How does a small protein grip a helical surface that mixes greasy side chains with acidic ones and a histidine? Covering hydrocarbon is usually rewarding, but polar groups stripped of water need new partners. Our target, derived from the DNA-packaging histones H3 and H4, poses this problem. Every structure and outcome here is a computed estimate, not a measurement.

Target sequence: MSVELPFAPVDTIIRRNAGNLRVSSEATEALTRRIQEQGAERAVGAAERATGDGRKTLMPEDFGVETVPDPDALELPIAPVDRIARLDIKDYRVSMDARIALASLLEAEADTVAAAAAMLARHAGRRTVKGEDIELYDELGPYFE

Starting binder: NDEEALKEVKKIAKKHPKVAPIGILIYKARFKEGGSIKDLLKAFKTALEIYNFVQSRRKKRRQ

The two are predicted to dock like this:
């Protein structure tokens, strides 16, 4: 398994959502895998939309993003996100704005997952967010639509 | 008491039908087959909290 994201920004995202809970390395690793899987999956979908438009360059609208944020506001680094976007697509260019858009979506989702995982850890009576909290959130996912 | 807890579980499930399966999954993950009705109520309250939080985050992103 290829690990493209550094753990430090992911750990920062979890900690800012965990309040006074500790964060296990397994939780950081689990969230990192989820971010990479989601990023690669979103890029495949974006590539399909670009191709439907007759394009070979992914744009923010291919990710459903209308307003691209300032990349300096994001914890997720843009270069690793670009590498994630390219994992499962071939012969596409990814515009800078599309890379930033994807990073923004992934970071917002990571914040949501981290906060929910903290709620699950507290429900379990724990003071530490574990990887199992991230995994349980994934099982709950279909019921949030 | 268990009767009051069950009443509250049923009230949450009726008022928030999408929360009920979330609560059941949390309960099963924590207790499998050994939990009480009070544990089930706790899982349903947690499910409601998480559900409301996630929905609030999704509303913000759509605006």
């Amino acid at each position: 398994m290829s690990v493209e994201l550094p753990f430090a920004p992911v750990d920062t995202i979890i900690r800012r959502n965990a309040g006074n809970l500790r964060v296990s390395s397994e939780a950081t690793e689990a969230l990192t895998r989820r971010i990479q899987e989601q990023g690669a999956e979103r890029a495949v979908g974006a590539a399909e939309r670009a191709t439907g438009d007759g394009r070979k360059t992914l744009m923010p609208e291919d990710f459903g993003v209308e307003t691209v944020p300032d990349p300096d506001a994001l914890e997720l680094p843009i270069a690793p996100v670009d590498r994630i976007a390219r994992l499962d697509i071939k012969d596409y260019r990814v515009s800078m704005d599309a890379r930033i858009a994807l990073a923004s979506l992934l970071e917002a989702e990571a914040d949501t997952v981290a906060a929910a995982a903290a709620m699950l850890a507290r429900h379990a009576g724990r003071r530490t967010v574990k990887g199992e909290d991230i995994e349980l959130y994934d099982e709950l996912g279909p019921y949030f639509e | 008491n268990d009767e009051e807890a069950l009443k509250e579980v049923k009230k949450i499930a009726k008022k928030h039908p999408k929360v009920a399966p979330i609560g059941i999954l949390i309960y099963k993950a924590r207790f499998k087959e050994g939990g009480s009705i009070k544990d089930l109520l706790k899982a349903f309250k947690t499910a409601l909290e998480i559900y409301n939080f996630v929905q609030s985050r999704r509303k913000k992103r759509r605006q």

The helical binder meets the site through its second and third helices. Residues numbered above 100 are the target's, and lower numbers are the binder's unless stated. Each mutant is made from, and compared with, the template, meaning the leading design at that point.

In the second helix, Ile26 rests against Leu120, His123 and Leu140, and Arg30 against His123 and Ala124. In the third, Ile50 meets Met119, Leu120 and Phe144. May I ask whether Ile26 to Lys, Arg30 to Val and Ile50 to Met together reduce the binder's hold?

Prediction: Yes, greatly. No dependable bound arrangement emerges. Putting a charge among leucines is a plausible cause, though the replacements cannot be separated.

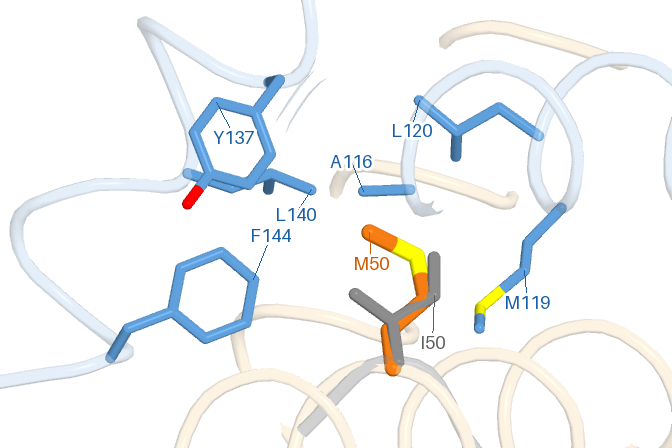
Ile50 to Met near the target's Met119, Leu120 and Phe144, with the old side chain gray, the new one orange and target residues blue. Throughout, dashed lines are the polar contacts of just the one model drawn; some don't hold up in repeat predictions, and the text doesn't count them.

Lys11 has no lasting target contact, Lys42 leans on His123, and Gln55 hydrogen-bonds to the backbone of Phe144. Tell me, with Lys11 to Arg, Lys42 to Ala and Gln55 to Met, does the binder become less sticky?

Prediction: No, stickier, and this becomes the template. Arg11 stays clear of the target, Ala42 only grazes His123, Met55 lies against Phe144, and Val54 gains Tyr137. Extra nonpolar contact may help, but no single replacement can take the credit.

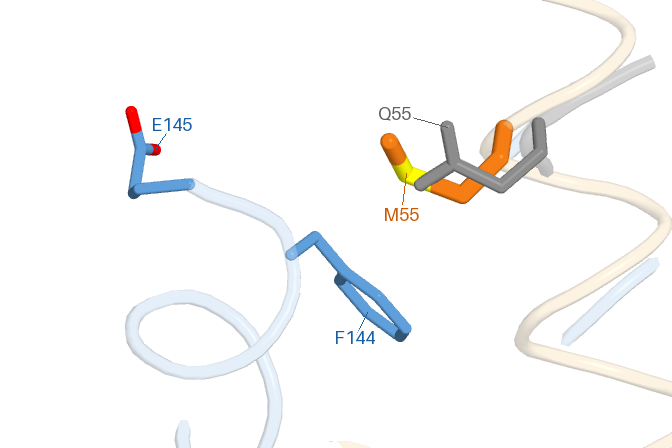
Gln55 to Met beside the target's Phe144 and Glu145.

Phe53, in the third helix, covers Thr112, Ala115 and Met119. Hypothetically, would Phe53 to Pro make binding worse or better?

Prediction: Much worse, with no reliable placement on the target. Proline lacks the backbone hydrogen that a helix needs, so it probably distorts this one.

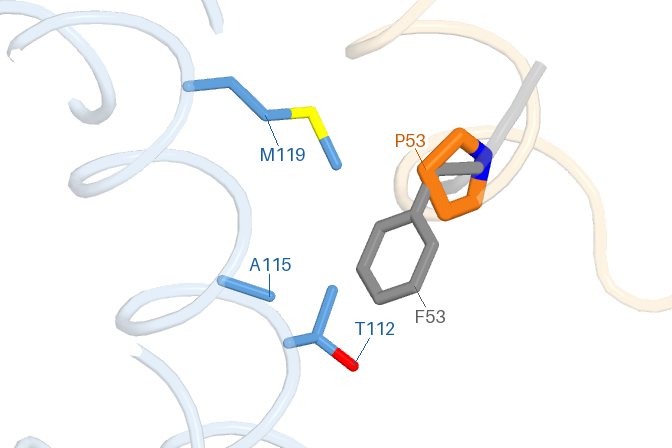
Phe53 to Pro, laid onto the earlier design's pose, with the target's Thr112, Ala115 and Met119.

Ala43, in the same helix, only brushes His123. Does Ala43 to Leu loosen the hold?

Prediction: Yes, sharply. Leu43 finds no stable partner, Ile26 loses His123, and Glu49 loses Met119. Arg30 gives up a backbone hydrogen bond at Ala124 and gains one at Leu120. The larger side chain seems to disturb how the helices sit.

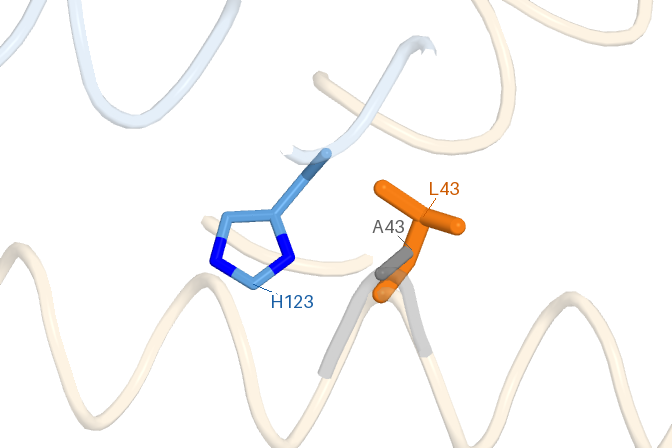
Ala43 to Leu beside the target's His123.

Ile26 sits against Leu120, His123 and Leu140. With Ile26 to Arg alone, is the binder less sticky?

Prediction: Yes, far less, and the modelled complex becomes uncertain. As with lysine earlier, a charged group is probably too costly to bury in this greasy spot.

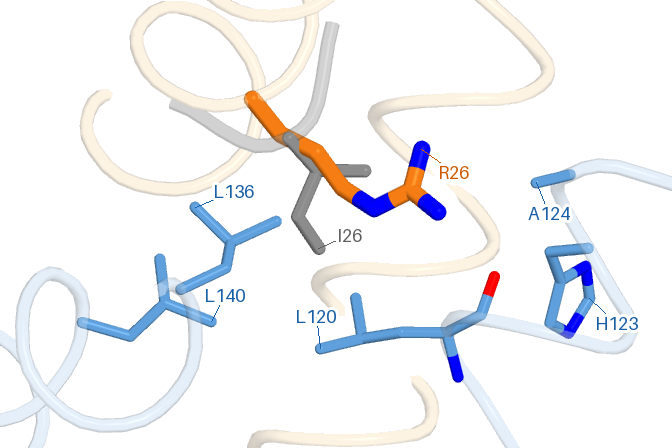
Ile26 to Arg among the target's Leu120, His123, Leu136 and Leu140.

Ala42 grazes His123, while Val54, farther along the third helix, contacts Tyr137 and Phe144. Would Ala42 to Tyr with Val54 to Leu bind worse or better?

Prediction: Far worse, without a trustworthy docked structure. Both replacements add bulk, so crowding is possible, but either could be responsible.

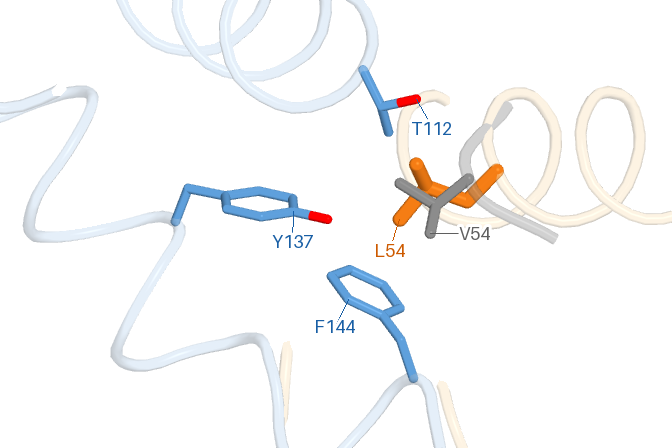
Val54 to Leu near the target's Thr112, Tyr137 and Phe144.

Lys18, in the second helix, skims Tyr143 and Glu145. Arg30 touches His123 and Ala124 and hydrogen-bonds to their backbone, and Val54 meets Tyr137 and Phe144. Do Lys18 to Phe, Arg30 to Glu and Val54 to Ala weaken the hold?

Prediction: Yes, considerably. Phe18 skims Tyr143, Glu30 keeps only Ala124, and Ala54 only Phe144. Ile50 shifts from Phe144 to Tyr137, Ile26 loses Leu140, and Arg57 gains Thr112. Disturbed hydrophobic packing may contribute, as may an acid facing backbone carbonyls.

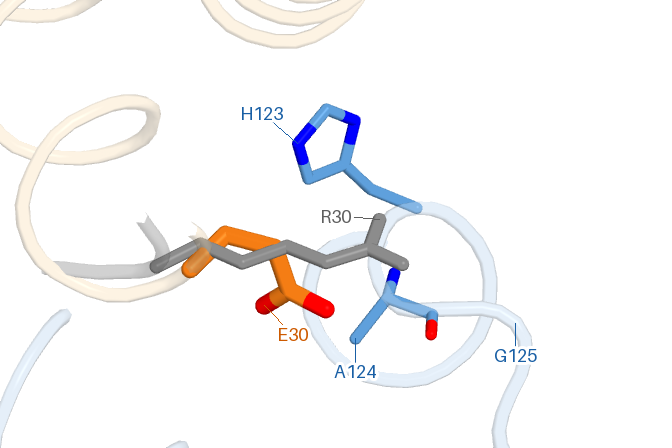
Arg30 to Glu beside the target's His123, Ala124 and Gly125.

Glu49, in the third helix, lies along Met119. With Glu49 to Lys, does the binder lose stickiness?

Prediction: No, it gains some, and Lys49 enters the template. It still lies along Met119, while Arg30 loses its hydrogen bond to Ala124. These contacts do not explain the gain, though a positive charge may suit a target that is acidic overall.

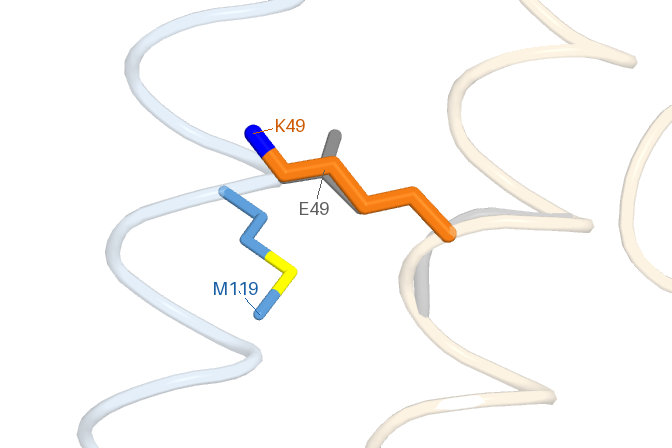
Glu49 to Lys beside the target's Met119.

His16, in a loop, makes no persistent contact, and Ala42 grazes His123. Would His16 to Tyr with Ala42 to Lys be worse or better?

Prediction: Neither, so the template stays. Tyr16 remains unengaged, Lys42 touches His123 and hydrogen-bonds to its backbone, and Arg30 regains its bond to Ala124. Such bonds may merely replace ones made with water.

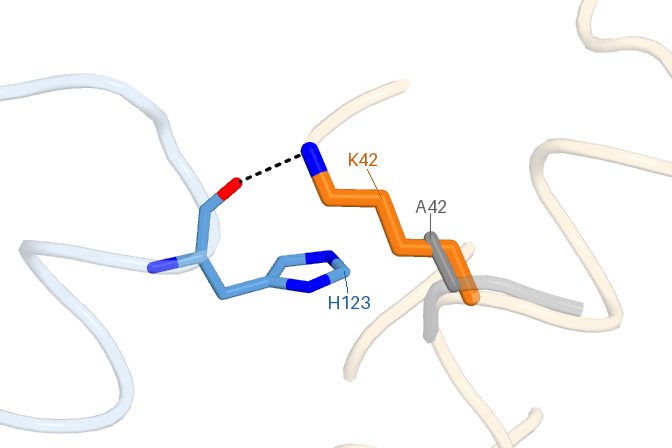
Ala42 to Lys beside the target's His123.

Arg30 now hydrogen-bonds to the backbone of His123 and rests on Ala124, while Asn52, in the third helix, has no regular target partner. Do Arg30 to Asn and Asn52 to Leu reduce the hold?

Prediction: No, it becomes firmer, and both replacements join the template. Asn30 keeps Ala124 without the hydrogen bond, Leu52 stays off the target, and Ile26 loses Leu140. The contacts offer no explanation. Leucine favors helices more than asparagine does and might steady the binder, but its effect is not isolated.

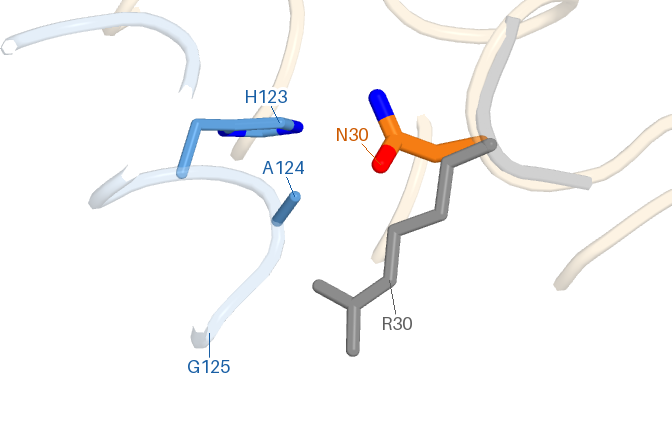
Arg30 to Asn near the target's His123, Ala124 and Gly125.

Ala42 still makes only glancing contact with His123. Is the Ala42 to Glu mutant less sticky?

Prediction: No, about equally sticky, and the template is unchanged. Glu42 hardly reaches His123, while the binder's Arg61 comes near the like-charged Arg42 of the target. Binder position 42 seems exposed enough to accept either charge.

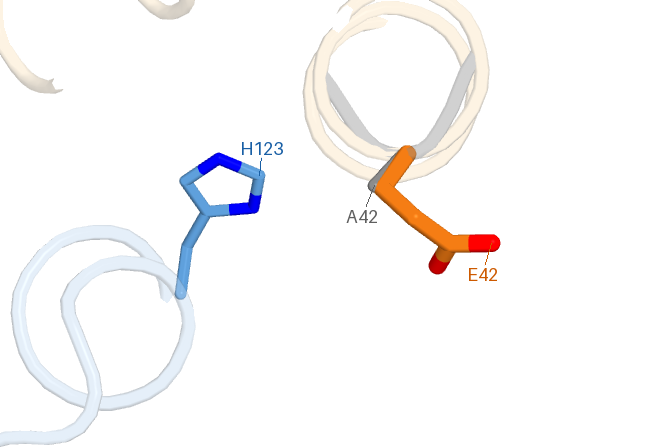
Ala42 to Glu beside the target's His123.

Phe31, in a loop, has no settled target contact, and Lys49 lies along Met119. Would Phe31 to Tyr with Lys49 to Pro be worse or better?

Prediction: Worse. Tyr31 touches and hydrogen-bonds to His123, which Asn30 also reaches, but Pro49 scarcely meets Met119. Another proline within the third helix is the likelier culprit, perhaps outweighing the new contacts.

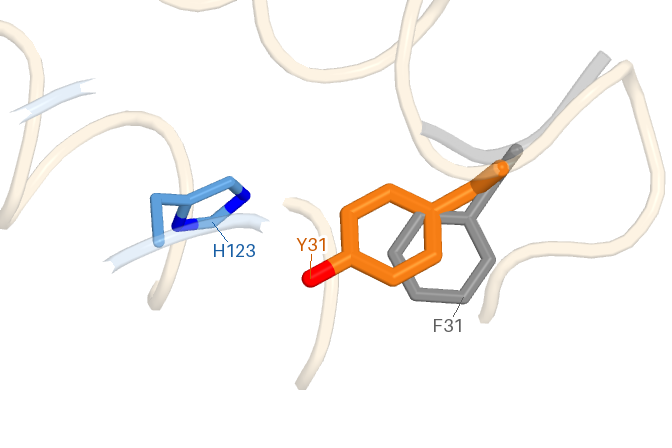
Phe31 to Tyr beside the target's His123.

Phe53 covers Thr112, Ala115 and Met119. Arg61, near the binder's end, touches Ala108, forms a salt bridge with Glu109 and hydrogen-bonds to Thr112. Do Phe53 to Glu and Arg61 to Leu loosen the hold?

Prediction: No, it is essentially unaffected, and we keep the template. Glu53 retains only Met119 and Leu61 only Ala108, while Arg57 settles against Thr112. The ring appears dispensable, which suggests that proline at 53 did its harm through the backbone.

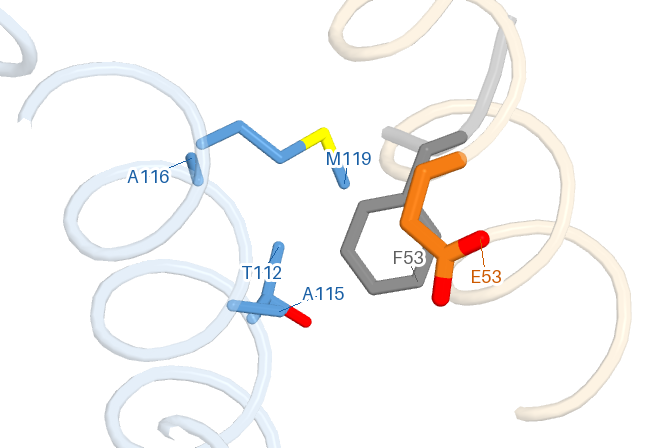
Phe53 to Glu near the target's Thr112, Ala115, Ala116 and Met119.

Pro21, early in the second helix, meets Tyr143, Ala42 grazes His123, and Tyr51, in the third helix, meets Phe144. With Pro21 to Leu, Ala42 to Leu and Tyr51 to Gln, is the binder less sticky?

Prediction: No, much the same, so none is kept. Each new residue keeps the old partner, although Lys49 loses Met119. These positions seem to accept quite different shapes.

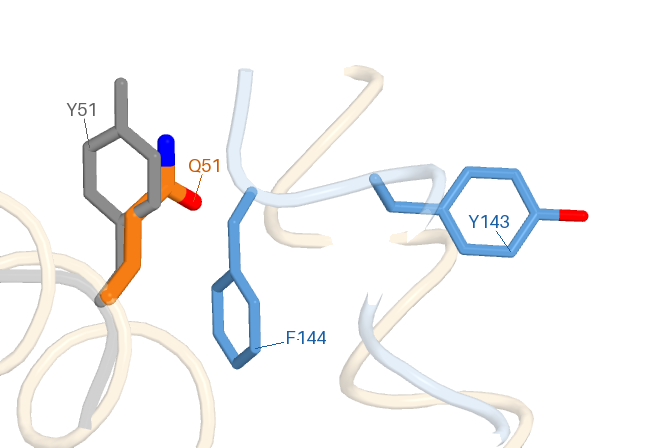
Tyr51 to Gln beside the target's Tyr143 and Phe144.

Tyr51 rests against Phe144, and Arg58, later in that helix, skims Tyr137, Phe144 and Glu145. Would Tyr51 to Phe with Arg58 to Asn be worse or better?

Prediction: Neither, and the template stands. Phe51 keeps Phe144, which Asn58 only brushes. Presumably the tyrosine hydroxyl and the arginine's light contacts add little.

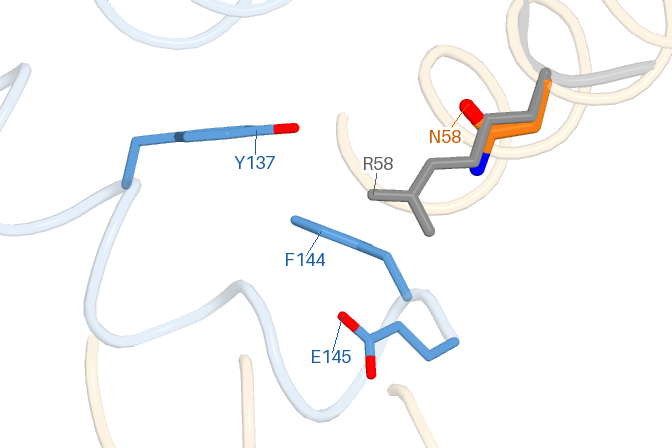
Arg58 to Asn near the target's Tyr137, Phe144 and Glu145.

Ala43 lightly touches His123. Does Ala43 to Ser reduce the hold?

Prediction: No, it is about the same, and alanine stays. Ser43 hydrogen-bonds to His123, and Ile26 regains Leu140. Serine is probably small enough to fit where leucine is not, though its bond brings no clear benefit.

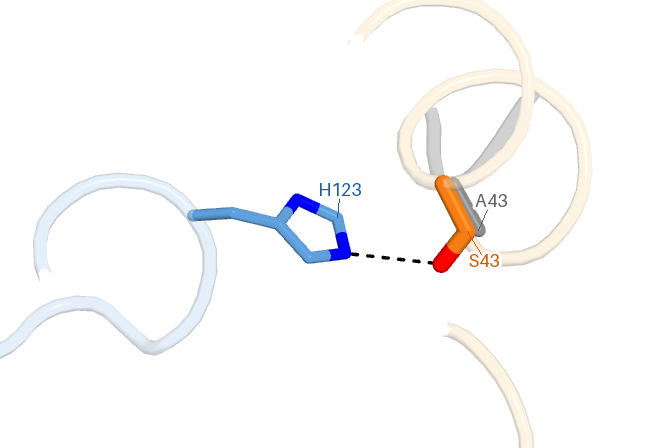
Ala43 to Ser beside the target's His123.

Ala43 brushes His123, Val54 now meets Thr112 and Phe144, and Arg61 engages Ala108, Glu109 and Thr112. With Ala43 to His, Val54 to Trp and Arg61 to Trp, is the binder less sticky?

Prediction: Yes, far less. His43 touches and hydrogen-bonds to His123, but Trp54 keeps only Phe144 and Trp61 only Ala108. Asn30 loses Ala124, and Tyr51 loses Phe144. Bulk at 43 or 54 may push the helices out of place, consistent with earlier mutants.

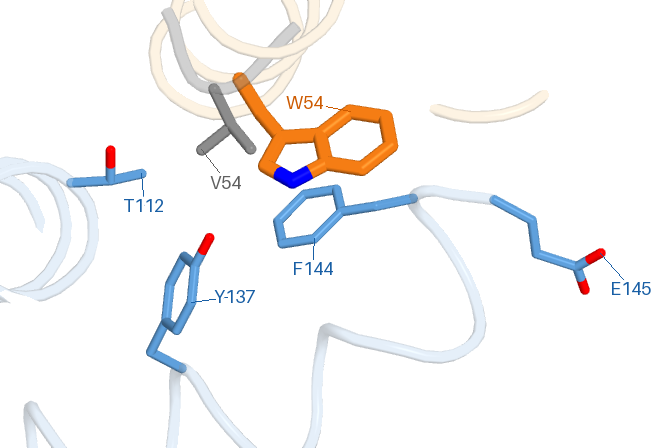
Val54 to Trp among the target's Thr112, Tyr137, Phe144 and Glu145.

Met55 lies against Phe144, Ala43 borders His123, and Arg61 reaches Ala108, Glu109 and Thr112. Would Ala43 to Asp, Met55 to Glu and Arg61 to Val be worse or better?

Prediction: Worse. Asp43 hydrogen-bonds to His123, Glu55 nearly leaves Phe144, and Val61 just skims Leu105 and Ala108. Ile26 loses His123 and Asn30 loses Ala124, while Arg57 gains Thr112. New acids facing an acidic target may be the trouble, though acids were tolerated at 42 and 53.

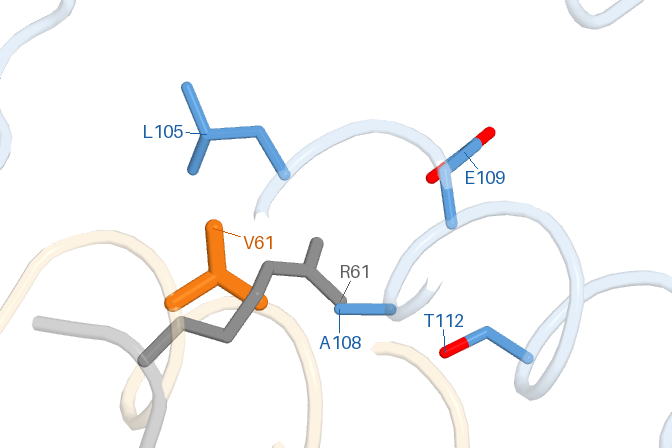
Arg61 to Val near the target's Leu105, Ala108, Glu109 and Thr112.

Met55 contacts Phe144, Arg57 grazes Asp111 and Thr112, and Arg61 has its links to Ala108, Glu109 and Thr112. Do Met55 to Phe, Arg57 to Gln and Arg61 to Ala weaken the hold?

Prediction: No, it hardly changes, and the template remains. Gln57 rests on Thr112, while Phe55 and Ala61 make no lasting contact. Tyr51 loses Phe144, and Val54 loses Thr112. This end of the helix seems forgiving, even without its salt bridge.

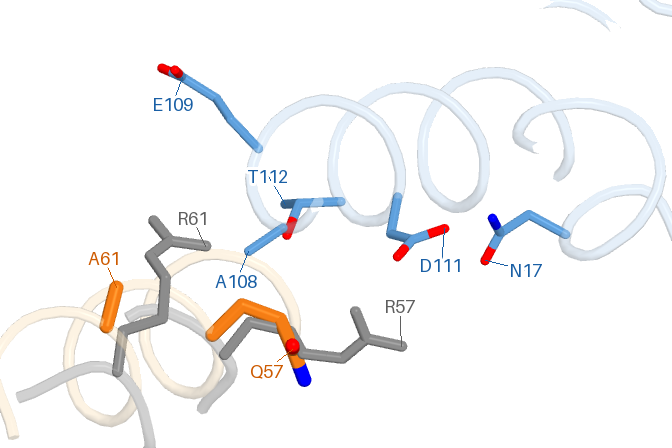
Arg61 to Ala and Arg57 to Gln near the target's Ala108, Glu109, Asp111 and Thr112.

The best design overall carries Lys11 to Arg, Arg30 to Asn, Lys42 to Ala, Glu49 to Lys, Asn52 to Leu and Gln55 to Met. It is predicted to bind far better than the starting binder, with a confidently modelled interface.

Final binder: NDEEALKEVKRIAKKHPKVAPIGILIYKANFKEGGSIKDLLAAFKTALKIYLFVMSRRKKRRQ

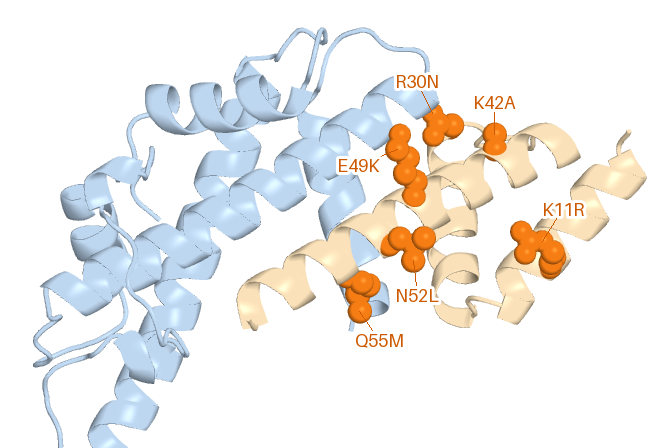
The whole final complex, with the target pale blue, the binder pale orange and side chains that differ from the start as orange spheres.

So what does this target want? The predictions favor a nonpolar center, with binder residues Ile22, Leu25, Ile26, Ala29, Ile50 and Val54 covering the target's Met119, Leu120, Leu136, Leu140, Tyr143 and Phe144. Thr46 supplies a hydrogen bond to His123. Of these binder positions, only 26 was changed alone, and it appears to need an uncharged, greasy side chain. Valine is the safest choice at 54, although every alternative came with other replacements.

Around that center, the predictions favor a small residue, alanine or serine, at 43 and lysine over glutamate at 49. Asn30, Leu52 and Met55 are supported only as members of groups. Positions 21, 42, 51, 53, 57, 58 and 61 accept at least some different side chains, and extra hydrogen bonds to His123 bring no evident predicted gain. The things to avoid are a positive charge at 26, bulk at 43 and probably 54, and proline inside the third helix.